# Reading a minibinder interface on SixA

A phenylalanine on a loop of the phosphohistidine phosphatase SixA offers a binder an aromatic ring to gather around. Nearby lies a quite different surface, a pocket of arginines and histidines with tyrosine, proline and aspartate along its rim.

Target sequence: MRLYLMRHGEAEFNARDDIQRSLTATGRAAVASKTSFIEPVDRMVVSPYLRALQSSDILIAEGLSVQRRIVDERVTPDCDLQPVIDEVILPDVEVQLIVAHNPLLSRLIHLLCGEQAANIQLDTADLACLTGDFLPGCSSLLWLR

Starting minibinder, 63 residues: SDFLENINEEDYLELLEIIEVTGKSKVENTSSSKAKKAYYQMADDLFDELHVIYKAAERRRAQ

Predicted complex (target, then binder):
């Protein structure tokens, strides 16, 4: 089973409405460039923040096959990891993709992979591929792009 | 520290605005695409970090 984790692309400045910050042209191009590294996705989970929604839209527009996409408020920047592990990530799905934010995603990688990934910090549009059982310390980081 | 742990909405929004104004100025005054990317990355990281800090402070006040 594979779990892909993508941090949304580079976003414009907008202090007054953080949820509605949209991707820059550079951010859109960077996200699009990652599409070829992702196998067909059975389940995609996307944060409700505009920059994450736009990132997922770009992947699909670039040809990523997605069977089911859901928008989930449990993957915003400040969310707890336990609900993500227990309820957002499903145990019997072959390929899952989460499009979300730091610090959530970097903390999730550290929790799942343990010491192997202790110093991983995702930049915008970075894509991580995990395998194994998606429980604390039971995953391996296959690559980061 | 104690300021960030107890940050109110007014101070939070002011810090975000400082980051936005500074970032826009830095991007406007450089032609380097590498430097522009770095300024956007730093701003996005700071927005996310301050968001987490403010939400934690907000939750503590609601208890």
């Amino acid at each position: 089973m594979r779990l892909y984790l993508m941090r949304h692309g580079e976003a414009e400045f907008n202090a007054r409405d953080d949820i509605q910050r949209s991707l820059t042209a550079t951010g859109r191009a960077a996200v699009a460039s990652k599409t070829s590294f992702i196998e067909p996705v059975d389940r995609m989970v996307v944060s409700p923040y505009l920059r994450a929604l736009q990132s997922s839209d770009i992947l699909i527009a670039e040809g990523l096959s997605v069977q089911r996409r859901i928008v989930d408020e449990r993957v915003t920047p400040d969310c707890d990891l336990q609900p993500v592990i227990d309820e957002v990530i499903l145990p019997d799905v072959e390929v899952q993709l989460i499009v979300a934010h730091n610090p959530l995603l970097s903390r999730l990688i550290h929790l799942l992979c343990g010491e192997q990934a202790a110093n991983i910090q995702l930049d915008t549009a970075d894509l991580a591929c995990l395998t194994g059982d998606f429980l604390p310390g039971c995953s391996s980081l296959l690559w980061l792009r | 520290s104690d300021f960030l742990e107890n940050i109110n909405e007014e101070d939070y929004l002011e810090l975000l605005e400082i980051i936005e104004v500074t970032g826009k100025s830095k991007v406007e005054n450089t032609s380097s695409s590498k430097a522009k990317k770095a300024y956007y990355q730093m701003a996005d990281d700071l927005f996310d970090e301050l968001h987490v800090i403010y939400k934690a402070a907000e939750r503590r006040r609601a208890q």

All structures here are computer models, and every effect on binding is predicted from them rather than measured.

At the start, the binder's second helix lies along the target loop carrying Phe13 and Ala15. Its third helix also meets this loop, points aspartates at target Arg7, Arg21 and Arg51, and continues to the rim at target Tyr49, Pro77 and Asp78. Each candidate is made by mutating the running best binder and is compared with it.

## The Phe13 loop

The first candidate changes glutamate 9 to lysine and glycine 23 to phenylalanine, both in helix 2, and is expected to enhance affinity. Position 9 makes no lasting contact with the target in either form. Gly23 only grazes target Phe13, whereas the new ring rests against it, although binder Val27 loses its own contact there. Covering an aromatic side chain with another is a plausible source of the gain, but neither mutation is tested alone. Both are carried forward.

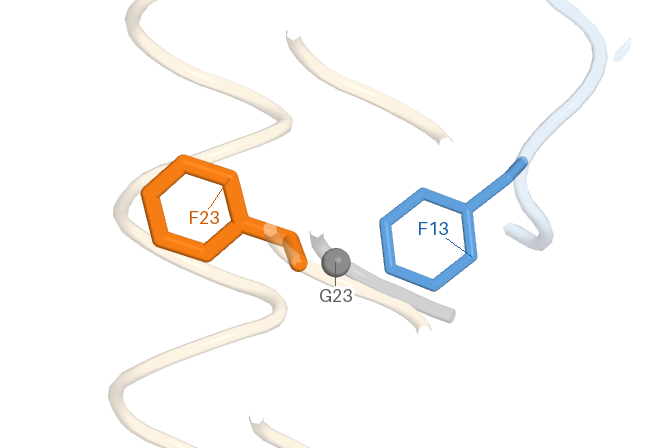
Glycine 23 to phenylalanine beside target Phe13, with the old residue in gray, the new one in orange and the target in blue. The close-ups each come from a single predicted structure, whose polar contacts are dashed; the description keeps to bonds found in a majority of the models.

Combining phenylalanine 23 to methionine, lysine 37 to asparagine and valine 52 to alanine is predicted to impair binding severely. Met23 still meets target Phe13, position 37 remains marginal to target Glu10, and Ala52 still reaches target Asp78 and Pro103. With these partners unchanged, the size of the loss is hard to explain, though a flexible chain and a lone methyl group may cover them less fully.

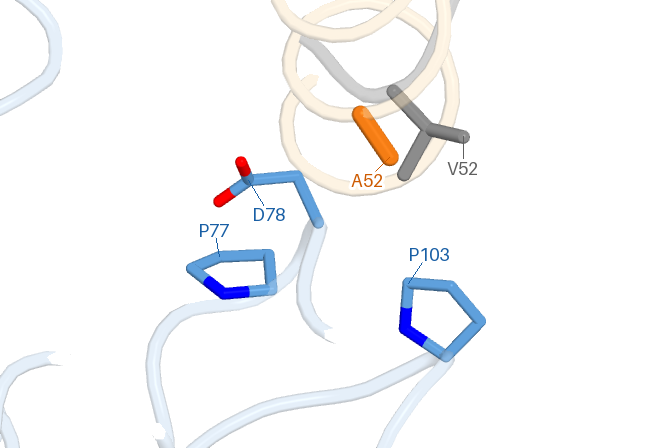
Valine 52 to alanine, with target Pro77, Asp78 and Pro103.

Phenylalanine 47 to tyrosine, in helix 3, is predicted to be harmless but brings no clear gain. The ring stays against target Arg21, exchanges Ala15 for Phe13, and adds a hydrogen bond to the backbone of Asn14. That bond may only repay the cost of taking the hydroxyl out of water. The running best keeps Phe47.

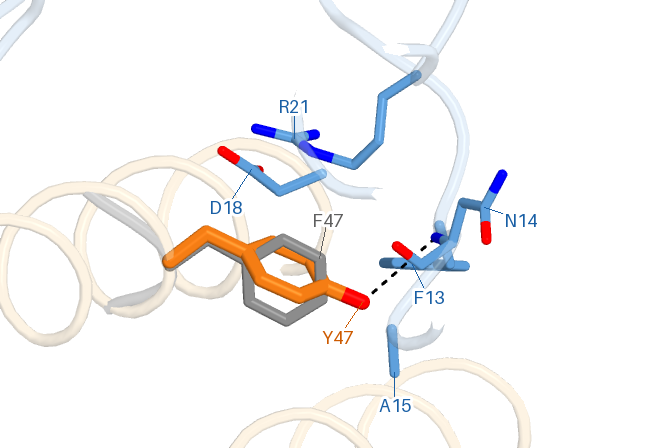
Phenylalanine 47 to tyrosine among target Phe13, Asn14, Ala15, Asp18 and Arg21.

## Along helix 3

Glutamine 41 to phenylalanine, lysine 55 to aspartate and arginine 59 to lysine together come out far behind in the prediction. The binder can no longer be placed reliably, so only the old contacts can guide us. Gln41 hydrogen-bonds to target Thr124, which phenylalanine's side chain cannot do. Lys55 and Arg59 both meet target Asp78, which an aspartate at 55 would probably repel.

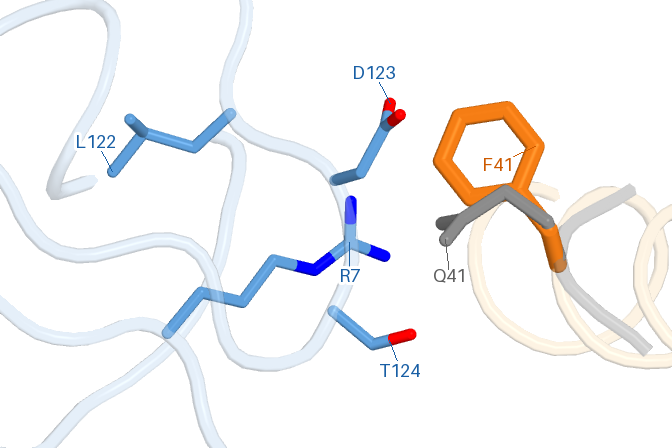
Glutamine 41 to phenylalanine, with target Arg7, Leu122, Asp123 and Thr124.

The next candidate takes aspartate 45 to tyrosine, phenylalanine 47 to aspartate and aspartate 48 to threonine, and is computed to be highly unfavorable. Again the model gives no trustworthy bound arrangement. In the running best, Asp45 pairs with target Arg7, Asp48 pairs with Arg7 and Arg51, and Phe47 lies against Ala15 and Arg21. Removing these salt bridges and the ring at once probably strips the center of the interface.

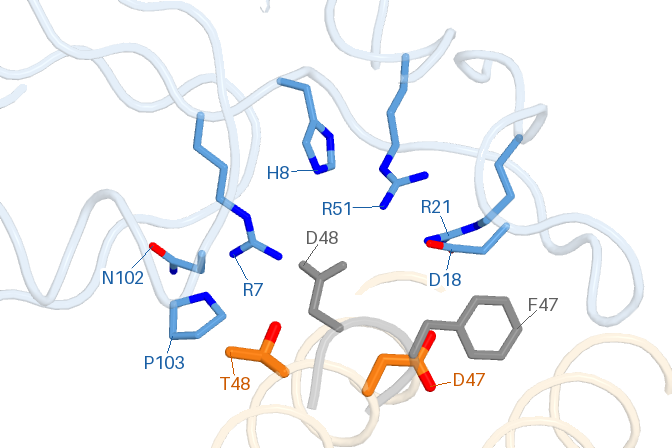
Aspartate 48 to threonine and phenylalanine 47 to aspartate, near target Arg7, Asp18, Arg21 and Arg51.

Histidine 51 to leucine is predicted to be helpful. The histidine hydrogen-bonds to target Tyr49 and touches Pro77 and Asp78. Leucine gives up the bond and the Asp78 contact but stays against Tyr49 and Pro77, and binder Asp48 now reaches Pro77 too. The tyrosine and proline rings seem to reward a nonpolar fit more than a hydrogen bond. Leu51 joins the running best.

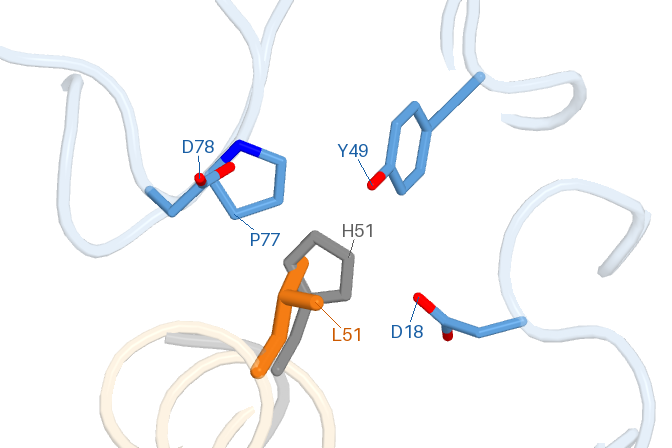
Histidine 51 to leucine, with target Asp18, Tyr49, Pro77 and Asp78.

## Where the two helices meet the target

Glutamate 20 to tyrosine with leucine 51 to isoleucine is expected to reduce affinity sharply. Tyr20 keeps contact with target Phe13 and Ala15 but lacks the glutamate's hydrogen bond to the Ala15 backbone. Ile51, which branches closer to the main chain than leucine, retains target Pro77 and loses Tyr49. Either loss could be responsible.

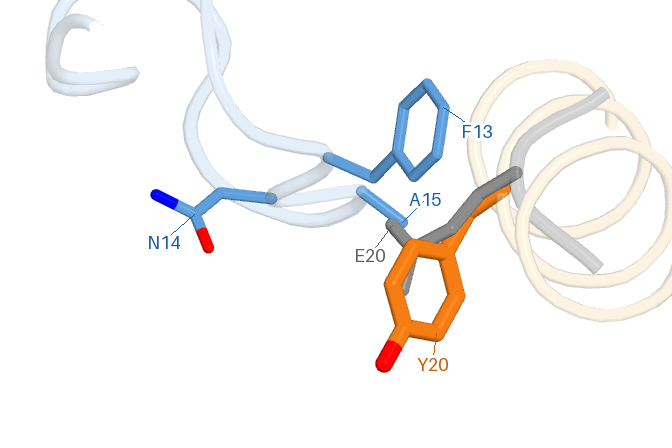
Glutamate 20 to tyrosine beside target Phe13, Asn14 and Ala15.

A candidate with glutamate 20 to asparagine, valine 27 to leucine and phenylalanine 47 to alanine comes out behind in the prediction. The shorter Asn20 loses target Ala15 and its backbone bond, Leu27 finds no stable partner, and Ala47 no longer leans on target Ala15 or Arg21. Binder Leu16 and Lys24 also lose their loop contacts, suggesting a general loosening here.

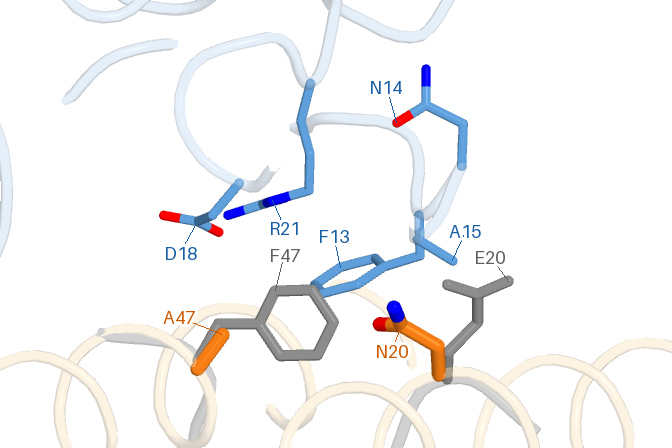
Glutamate 20 to asparagine and phenylalanine 47 to alanine, with target Phe13, Ala15, Asp18 and Arg21.

Changing lysine 24 to phenylalanine and glutamine 41 to arginine is predicted to be harmful. Position 24 touches target Phe13 either way. Arg41 gains a salt bridge to target Asp123 but forfeits glutamine's hydrogen bonds to the side chain and backbone of Thr124. The charge pair may be a poor substitute for those bonds, although Phe24 could share the blame.

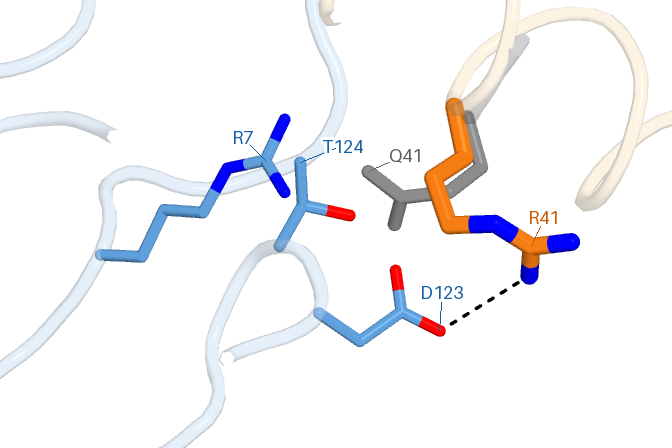
Glutamine 41 to arginine, with target Arg7, Asp123 and Thr124.

Leucine 16 to alanine, in helix 2, comes out about level in the prediction. Both side chains touch target Ala15, so leucine's extra bulk appears dispensable. The running best is unchanged.

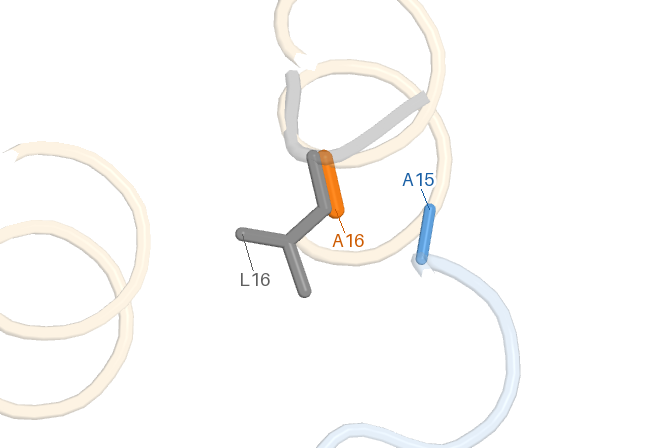
Leucine 16 to alanine opposite target Ala15.

## The arginine and histidine pocket and its rim

Leucine 16 to alanine, now with valine 21 to glutamate and aspartate 48 to glutamate, is computed to be favorable. Ala16 keeps its contact with target Ala15, and position 21 has no regular partner before or after. Glu48 preserves the salt bridges to target Arg7 and Arg51 and, being one methylene longer, also hydrogen-bonds to His8 and His101. Elsewhere, binder Leu13 and Glu17 engage target Arg16. The longer reach of Glu48 is an attractive explanation, though it is not isolated. All three mutations are carried forward.

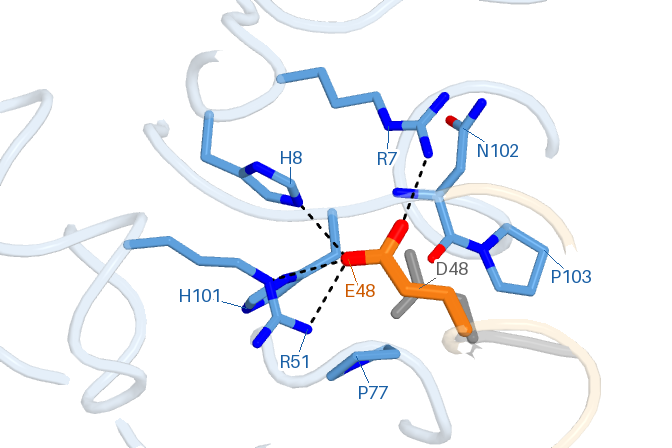
Aspartate 48 to glutamate among target Arg7, His8, Arg51, His101 and Asn102.

Leucine 13 to methionine, glutamate 48 to serine and glutamate 49 to tyrosine are together expected to reduce affinity. Met13 still rests on target Arg16, and position 49 only brushes target Pro103 in either form. Short, uncharged Ser48 loses the links to the pocket's arginines and histidines, making it the likeliest cause.

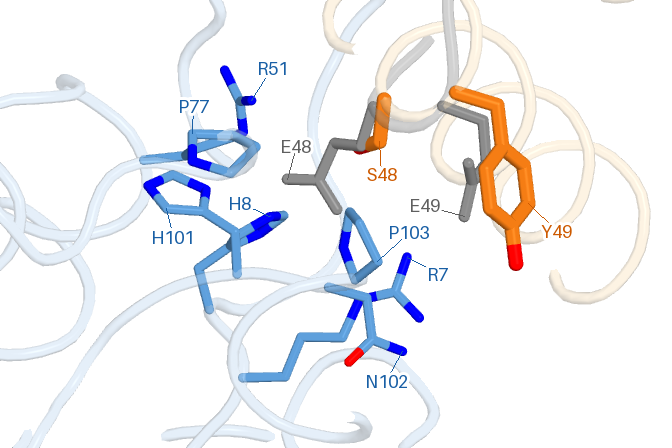
Glutamate 48 to serine and glutamate 49 to tyrosine, with target Arg7, His8, Arg51, His101 and Pro103.

Lysine 55 to asparagine, late in helix 3, is predicted to impair binding. Lysine lies against target Asp78, while asparagine hardly reaches it, and binder Glu48 also fits less closely against target His101. Length and positive charge probably both suit this acidic part of the rim, and Lys55 stays.

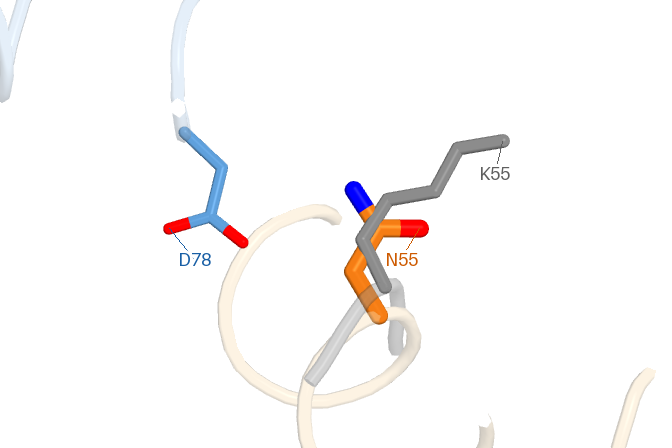
Lysine 55 to asparagine beside target Asp78.

Mutating alanine 16 to leucine, lysine 24 to glutamate and leucine 51 to aspartate is computed to be unfavorable. Positions 16 and 24 keep their loop partners, though the binder's contacts with target Arg16 disappear. Asp51 still meets target Tyr49 and Pro77 and even hydrogen-bonds to the tyrosine, but it brings a negative charge close to target Asp18. Repulsion, and the cost of placing a charge against those rings, may outweigh the new bond.

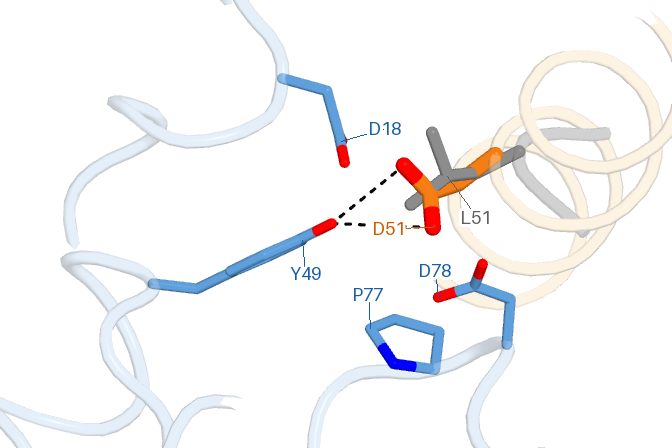
Leucine 51 to aspartate, with target Asp18, Tyr49, Pro77 and Asp78.

Tyrosine 12 to arginine, glutamate 20 to leucine and glutamate 48 to leucine are predicted to be very harmful in combination. No dependable model of the complex emerges. Tyr12 is peripheral, only skimming target Asp18, but Glu20 bonds to the loop backbone and Glu48 to the pocket. Leucine can replace neither polar interaction, which may account for the result.

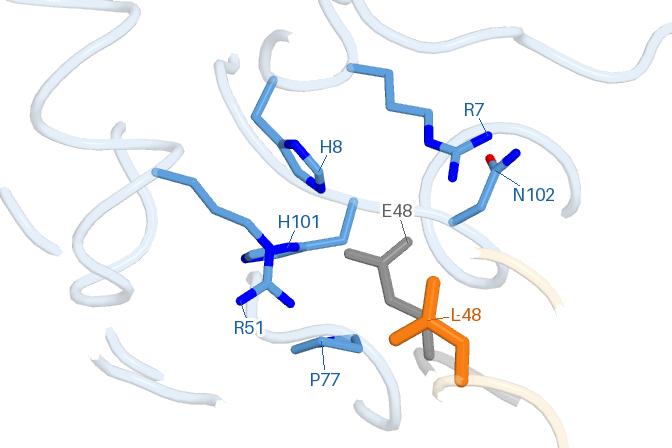
Glutamate 48 to leucine among target Arg7, His8, Arg51 and His101.

## The loop from Glu10 to Arg21

Alanine 16 to tyrosine comes out behind in the prediction. Where alanine simply touches target Ala15, tyrosine hydrogen-bonds to its backbone and reaches Arg16 and Asp18. Meanwhile binder Leu13 loses target Arg16, and Glu48 sits less snugly against target His101. The large ring may make its contacts at the expense of others.

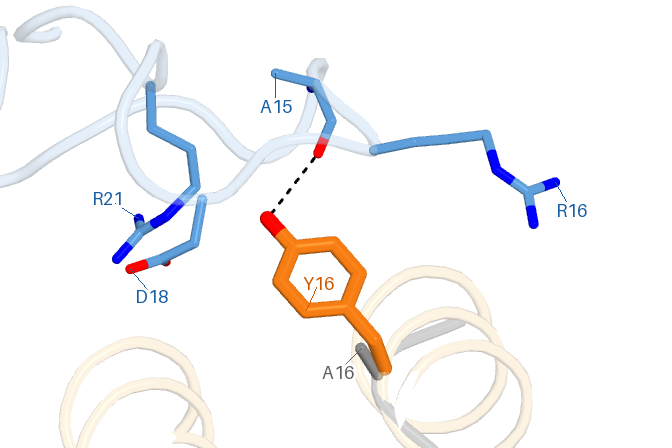
Alanine 16 to tyrosine, with target Ala15, Arg16, Asp18 and Arg21.

Glutamate 17 to proline is expected to reduce affinity greatly. The salt bridge to target Arg16 gives way to a contact with Ala15, and binder Leu13 also parts from Arg16. Proline lacks the backbone amide hydrogen that a helix uses, so distortion of helix 2 may compound the lost charge pair.

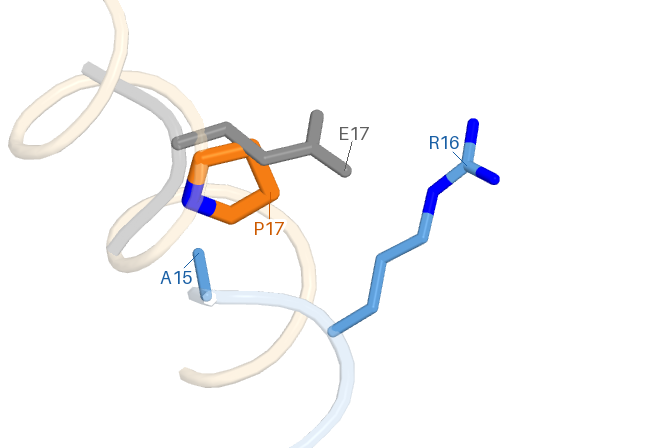
Glutamate 17 to proline beside target Ala15 and Arg16.

Tyrosine 40 to glycine with phenylalanine 47 to tyrosine is computed to be strongly unfavorable. Tyr40 spans target Glu10, Phe13 and Thr24, a surface that glycine leaves almost uncovered, while Tyr47 keeps the partners of Phe47. Since Tyr47 alone is neutral in an earlier background, Gly40 is the probable cause, through lost packing and perhaps a less stable helix 3.

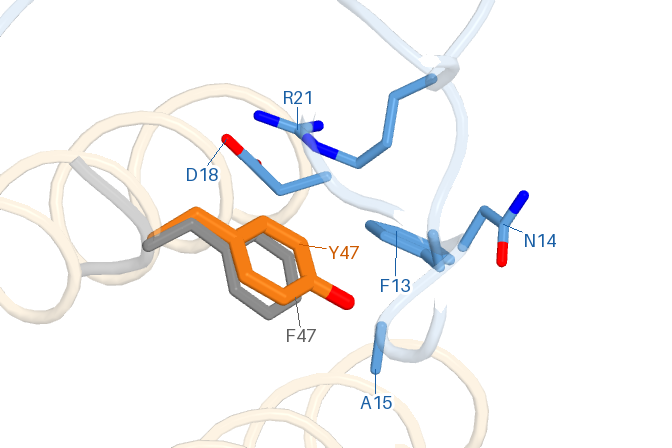
Phenylalanine 47 to tyrosine, with target Phe13, Asn14, Ala15, Asp18 and Arg21.

## The whole interface

The best design overall carries glutamate 9 to lysine, leucine 16 to alanine, valine 21 to glutamate, glycine 23 to phenylalanine, aspartate 48 to glutamate and histidine 51 to leucine. It comes out far ahead of the start in the prediction, and its interface is modelled with confidence.

Final sequence: SDFLENINKEDYLELAEIIEETFKSKVENTSSSKAKKAYYQMADDLFEELLVIYKAAERRRAQ

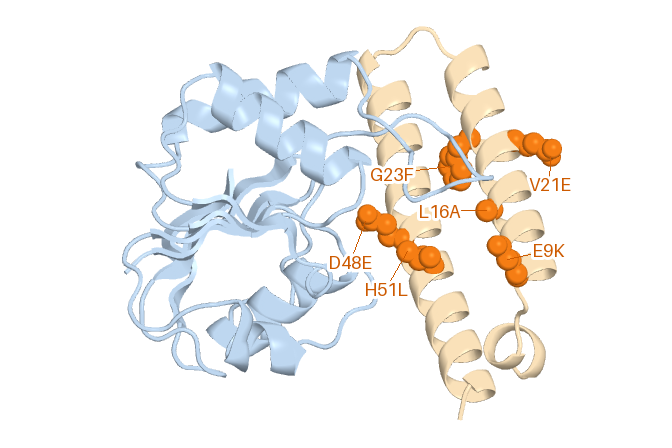
The final complex, with the target in pale blue, the binder in pale orange and the side chains that differ from the start as orange spheres.

The predictions favor a binder that answers the target's basic center with acids: aspartates at 44 and 45, and at 48 a glutamate long enough to reach the histidines as well as the arginines. Around target Phe13 they favor aromatic rings at binder positions 23, 40 and 47, with either phenylalanine or tyrosine at 47. Against target Tyr49 and Pro77, they favor leucine at 51.

At the edges, the favored design uses polar side chains matched to particular partners: Glu17 for target Arg16, Glu20 for the Ala15 backbone, Gln41 for Thr124, and Lys55 and Arg59 for Asp78. Alanine is enough at position 16.

Single mutations argue most directly against tyrosine at 16, proline at 17 and asparagine at 55. With less certainty, because the mutations come in groups, the predictions also disfavor an uncharged residue at 48, an acid at 51, losing the hydrogen bonds at 20 or 41, and removing the rings that surround the Phe13 loop.